# Fitting a minibinder to a NUDIX pyrophosphohydrolase

A phenylalanine on a target helix lies among several binder side chains at this site. The target is a putative NUDIX family NTP pyrophosphohydrolase from Phenylobacterium, and its partner is a 75-residue minibinder. All structures and binding effects described here come from computational prediction, not laboratory measurement.

Target sequence: MSAGKASSGANAGSAGLLVYRRRLDGPQVLLVHPGGPFWRGKELRAWSFPKGRIRQWEQPLAAARREFGEETGLEVDGPFLPLSPVRRSGGGLTFCWMTEADLDLSKARSNTFELMDRRGAPRSLPEIDAYEYCDAELALARIHKSLLPVLDEALRHLGVGPGRPVSGT

Starting binder: MPPIPPSLEPAFEAFRKSKYGRKSLEQILDNNDIDLDVDDEEAWALLFLEPLAGSTSDTATERLRELARERRRRR

Each design is made from the running best, initially the starting binder, and replaces it only if predicted to be better. Mutations are always in the binder, and three-letter residue names belong to the target unless marked otherwise.

## Helix 2 and its surroundings

Does mutating alanine 11 to tyrosine and isoleucine 28 to threonine retain, exceed or fall short of the starting binding? The original residues rest against Met116 and Trp39, respectively. The design is predicted to retain it. Tyrosine keeps Met116 and adds Pro122, while threonine only grazes Phe38 and Trp39, so a gain may offset a loss.

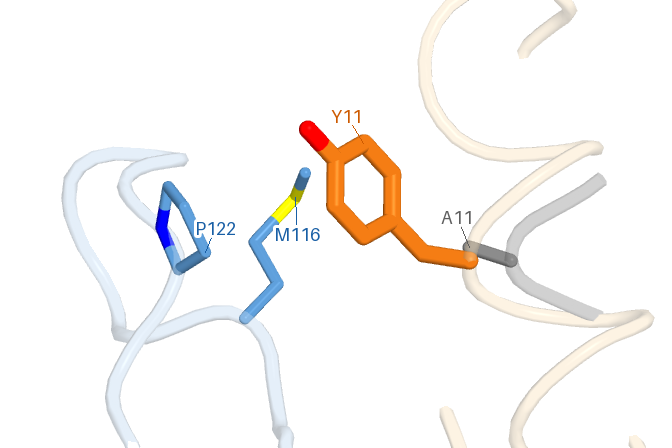
Alanine 11 to tyrosine beside Met116 and Pro122, with the old side chain gray, the new one orange and target residues blue. In every panel, a dashed line is a polar contact in that particular model; the discussion ignores those that don't recur across predictions.

What happens to engagement with aspartate 30 to serine and aspartate 33 to phenylalanine? The first aspartate hydrogen-bonds to Ser89 and touches Ser146; the second forms a salt bridge with Lys145. Predicted engagement is far weaker. The binder cannot be placed reliably, so new contacts are unknown, but one or both carboxylates may anchor this polar patch.

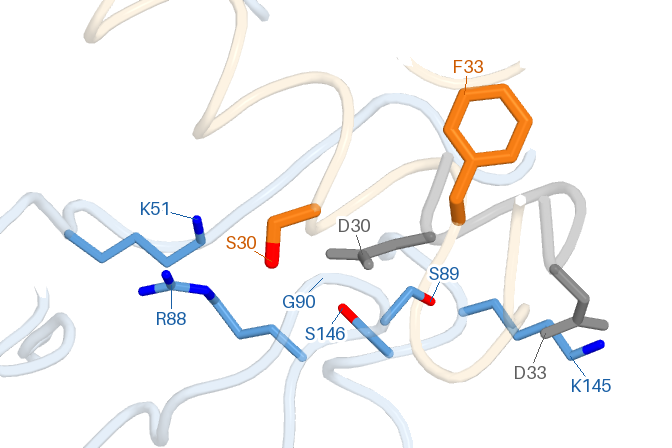
Aspartate 30 to serine and aspartate 33 to phenylalanine, overlaid on the earlier pose near Ser89, Lys145 and Ser146.

Can serine 57 to alanine be regarded as beneficial? The serine touches Phe38 and hydrogen-bonds to Lys42. No, it is predicted to be inconsequential. Alanine still meets Phe38, and their backbones share a hydrogen bond, suggesting that the hydroxyl is dispensable.

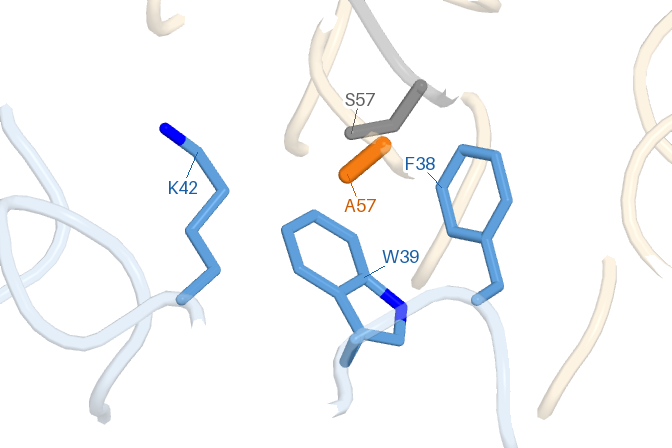
Serine 57 to alanine near Phe38, Trp39 and Lys42.

Does serine 24 to tryptophan undermine the running best? This serine lies against Phe38 and Trp39, hydrogen-bonding to the latter. No, modelled binding keeps pace. The large ring reaches Gly36 through Trp39, plus Phe113 and Leu115, perhaps repaying the lost hydrogen bond with broader packing.

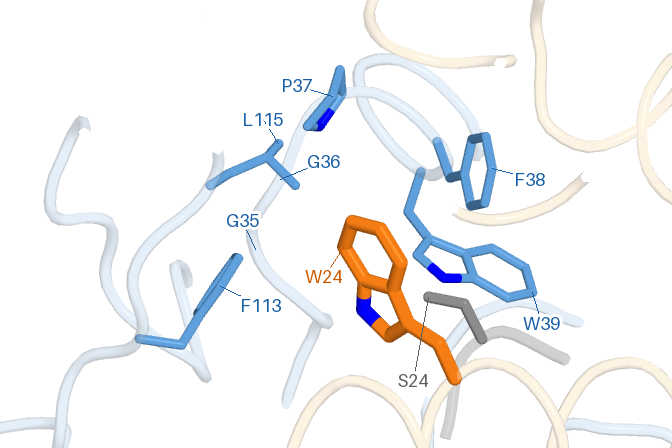
Serine 24 to tryptophan among Phe38, Trp39, Phe113 and Leu115.

What is the expected outcome of asparagine 31 to tyrosine with leucine 52 to tyrosine? The asparagine hydrogen-bonds to His144 and the backbones of Arg45 and Lys145; the leucine merely brushes Met116 and Arg118. Binding is expected to diminish. No dependable arrangement emerges. Losing the amide's bonds is a plausible cause, though either mutation could be responsible.

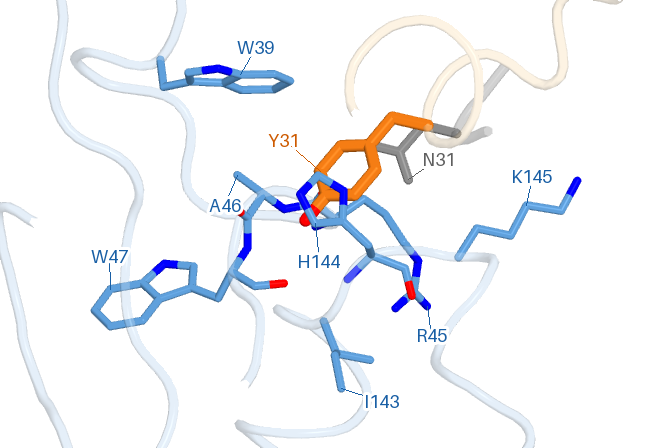
Asparagine 31 to tyrosine, overlaid on the earlier pose near Arg45, His144 and Lys145.

How does aspartate 30 to isoleucine with asparagine 31 to tryptophan compare with the running best? The original pair bonds to Ser89, Arg45, His144 and Lys145. Predicted binding falls far short. The binder's placement is again uncertain, consistent with this patch preferring compact polar groups to hydrophobic bulk.

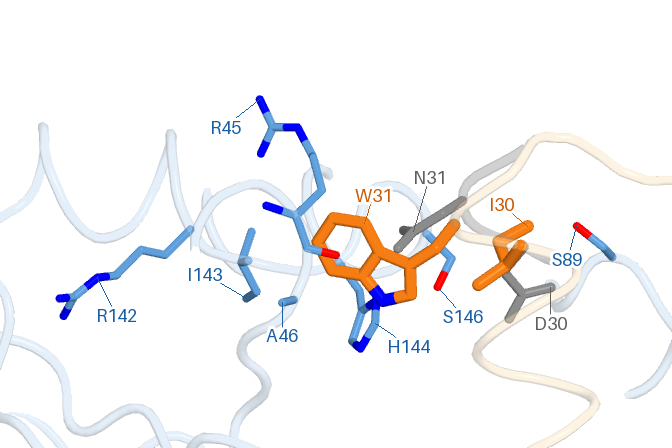
Aspartate 30 to isoleucine and asparagine 31 to tryptophan, overlaid on the earlier pose near Arg45, Ser89 and His144.

What follows from glutamate 26 to asparagine, where the glutamate forms a salt bridge with Arg53? Computed engagement is about the same. The shorter, neutral asparagine only skims Gly90, so that bridge apparently contributes little.

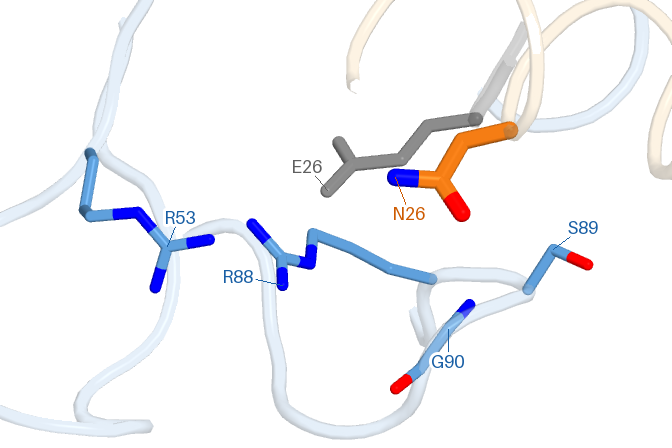
Glutamate 26 to asparagine near Arg53, Arg88 and Gly90.

## Around Phe38 and the acidic patch

Can serine 18 to threonine with proline 51 to phenylalanine be considered beneficial? The serine has no lasting target contact, and the proline touches Phe38. Yes, the predicted benefit is large, and this design becomes the running best. Threonine just brushes Glu114, while phenylalanine nestles among Pro37, Phe38, Leu115 and Leu125. Covering that hydrophobic surface is the likelier explanation, although neither mutation is tested alone.

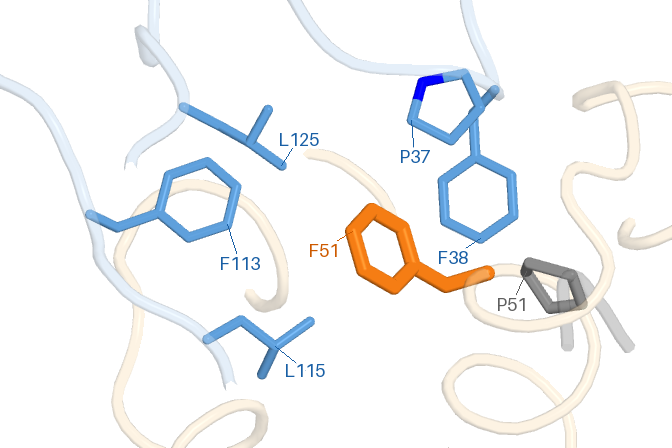
Proline 51 to phenylalanine among Pro37, Phe38, Leu115 and Leu125.

Do alanine 14 to phenylalanine and serine 55 to aspartate undermine the running best? The alanine has no steady partner, and the serine grazes Pro37 and Phe38. Yes, they undermine predicted binding. Phenylalanine meets Glu114, Leu115 and Met116, while aspartate hardly reaches Phe38. These contacts do not explain the decline.

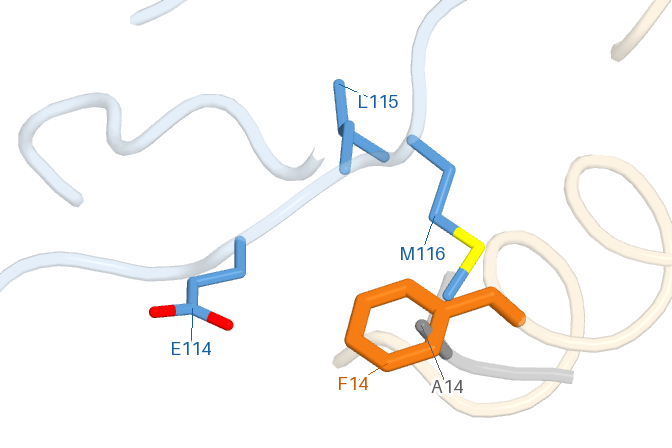
Alanine 14 to phenylalanine beside Glu114, Leu115 and Met116.

What should we expect from alanine 14 to glycine with lysine 19 to arginine? The alanine lacks a regular contact; the lysine pairs with Glu67 and touches Glu127. Expected binding is essentially unchanged. Glycine skims Leu115, and arginine forms salt bridges with Glu67, Glu70, Glu71 and Glu127. It also approaches Arg66, whose like charge may cancel the gain.

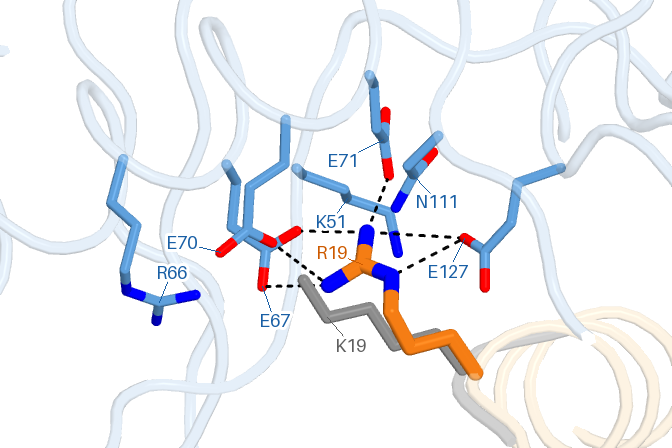
Lysine 19 to arginine among Arg66, Glu67, Glu70, Glu71 and Glu127.

Does threonine 56 to methionine with aspartate 58 to phenylalanine match, exceed or fall short of the running best? The threonine lightly touches Pro37 and Phe38, and the aspartate pairs with Lys42. Modelled binding falls short. Methionine settles against Phe38, but phenylalanine finds no stable partner, and the binder's Ser57 loses contacts with Phe38 and Trp39. That disturbance and the missing salt bridge probably outweigh the new packing.

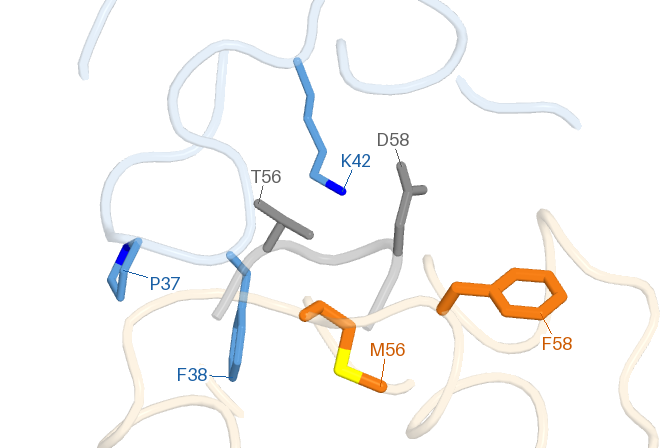
Threonine 56 to methionine and aspartate 58 to phenylalanine near Pro37, Phe38 and Lys42.

## Near Trp39 and the target's arginines

What consequence does glutamine 27 to threonine have for engagement? The glutamine lies against Trp39 and His144 and hydrogen-bonds to the Ala46 backbone. Engagement is predicted to strengthen, making this the running best. Threonine keeps both ring contacts and hydrogen-bonds to Arg88 instead. Its shorter, less flexible side chain may fit at a lower cost in lost motion.

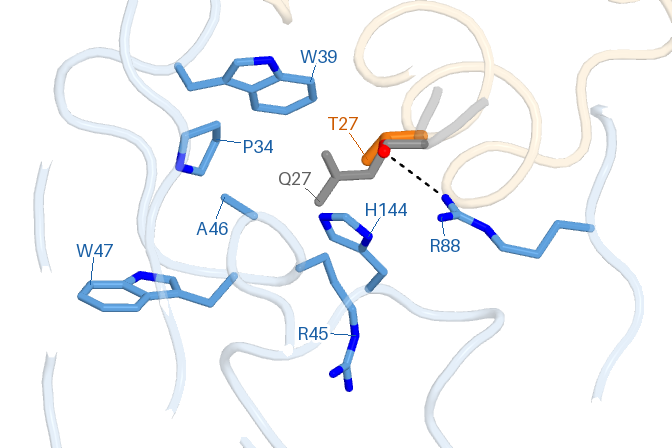
Glutamine 27 to threonine among Trp39, Ala46, Arg88 and His144.

Can serine 24 to lysine with serine 55 to glutamate be called beneficial? The first serine contacts Phe38 and bonds to Trp39; the second skims Pro37 and Phe38. No, the pair is predicted to be severely detrimental. Lysine meets both aromatic rings without the hydrogen bond, glutamate grazes Phe38, and the binder's Asp30 loses contacts with Ser89 and Ser146. Since position 24 tolerates tryptophan, charge is a likelier problem than size. However, both designs with an acid at position 55 decline, so glutamate may also be responsible.

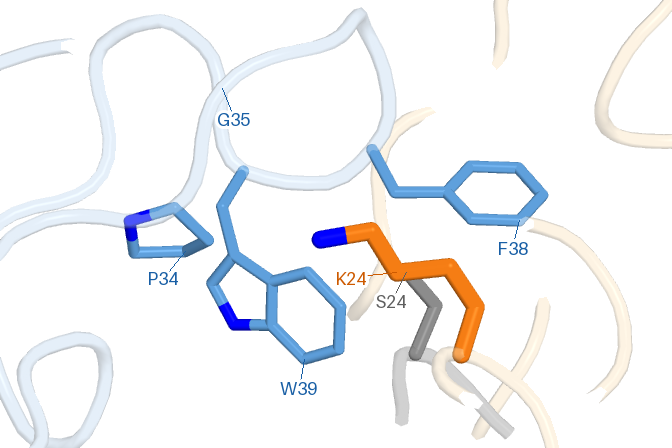
Serine 24 to lysine beside Phe38 and Trp39.

Do arginine 22 to histidine and leucine 47 to methionine undermine the running best? The arginine presses against the similarly charged Arg53, and the leucine touches Phe38. No, computed binding keeps pace. Methionine preserves the Phe38 contact, while histidine has no consistent partner, perhaps giving up packing as it relieves repulsion.

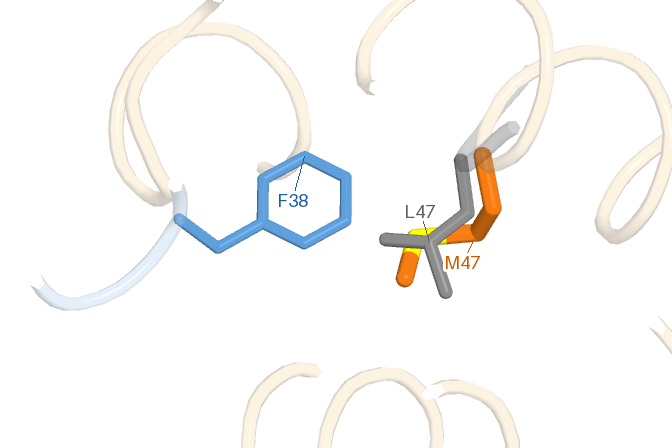
Leucine 47 to methionine beside Phe38.

What outcome is expected from arginine 22 to phenylalanine with glycine 54 to glutamate? The arginine still abuts Arg53, and the glycine makes no sustained contact. Binding is expected to improve, and both mutations are kept. Phenylalanine lies against Arg53 and Gly90, while glutamate touches Pro37 and forms a salt bridge with Arg123. The binder's Glu26 also pairs with Lys51. An aromatic face can suit a positive charge, so the ring, the new bridges or both may help.

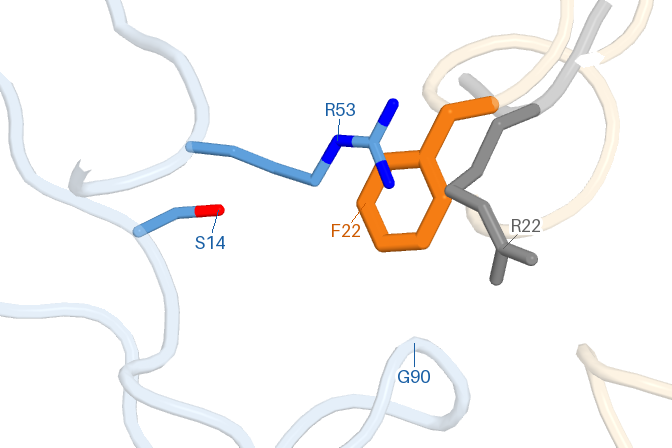
Arginine 22 to phenylalanine near Ser14, Arg53 and Gly90.

## The whole interface

The best design overall combines serine 18 to threonine, arginine 22 to phenylalanine, glutamine 27 to threonine, proline 51 to phenylalanine and glycine 54 to glutamate. It is predicted to bind far better than the start, with a confidently modelled interface.

Final binder: MPPIPPSLEPAFEAFRKTKYGFKSLETILDNNDIDLDVDDEEAWALLFLEFLAESTSDTATERLRELARERRRRR

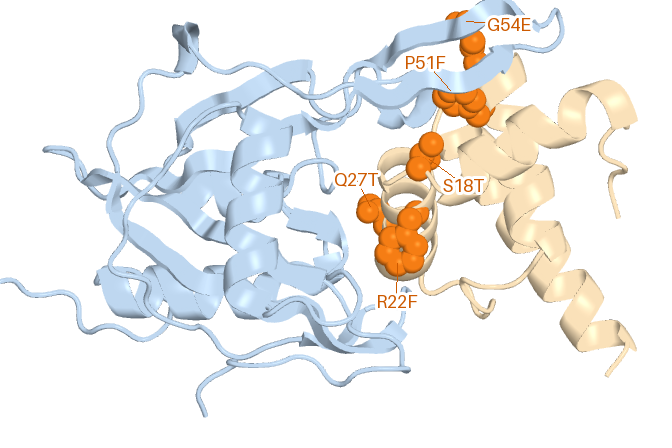
The final complex, with the target pale blue, the binder pale orange and side chains that differ from the start as orange spheres.

The predictions favor a binder that surrounds the target's Phe38 and Trp39 with hydrophobic packing, including aromatic rings at binder positions 20 and 51, and places a compact threonine at 27. They also favor polar anchors: the binder's Asp30, Asn31 and Asp33 toward the target's Ser89, Arg45 and Lys145, and an acid at binder position 58 toward Lys42. Positive side chains at binder positions 19 and 23 complement the target's glutamates. An aromatic at 22 and an acid at 54, supported only as a pair, suit its arginines.

On the evidence of paired mutations, the predictions argue against hydrophobic bulk in place of the polar anchors, and suggest caution with lysine at 24, phenylalanine at 14 and acids at 55. Extra contacts alone, as with tryptophan at 24, do not guarantee better predicted binding.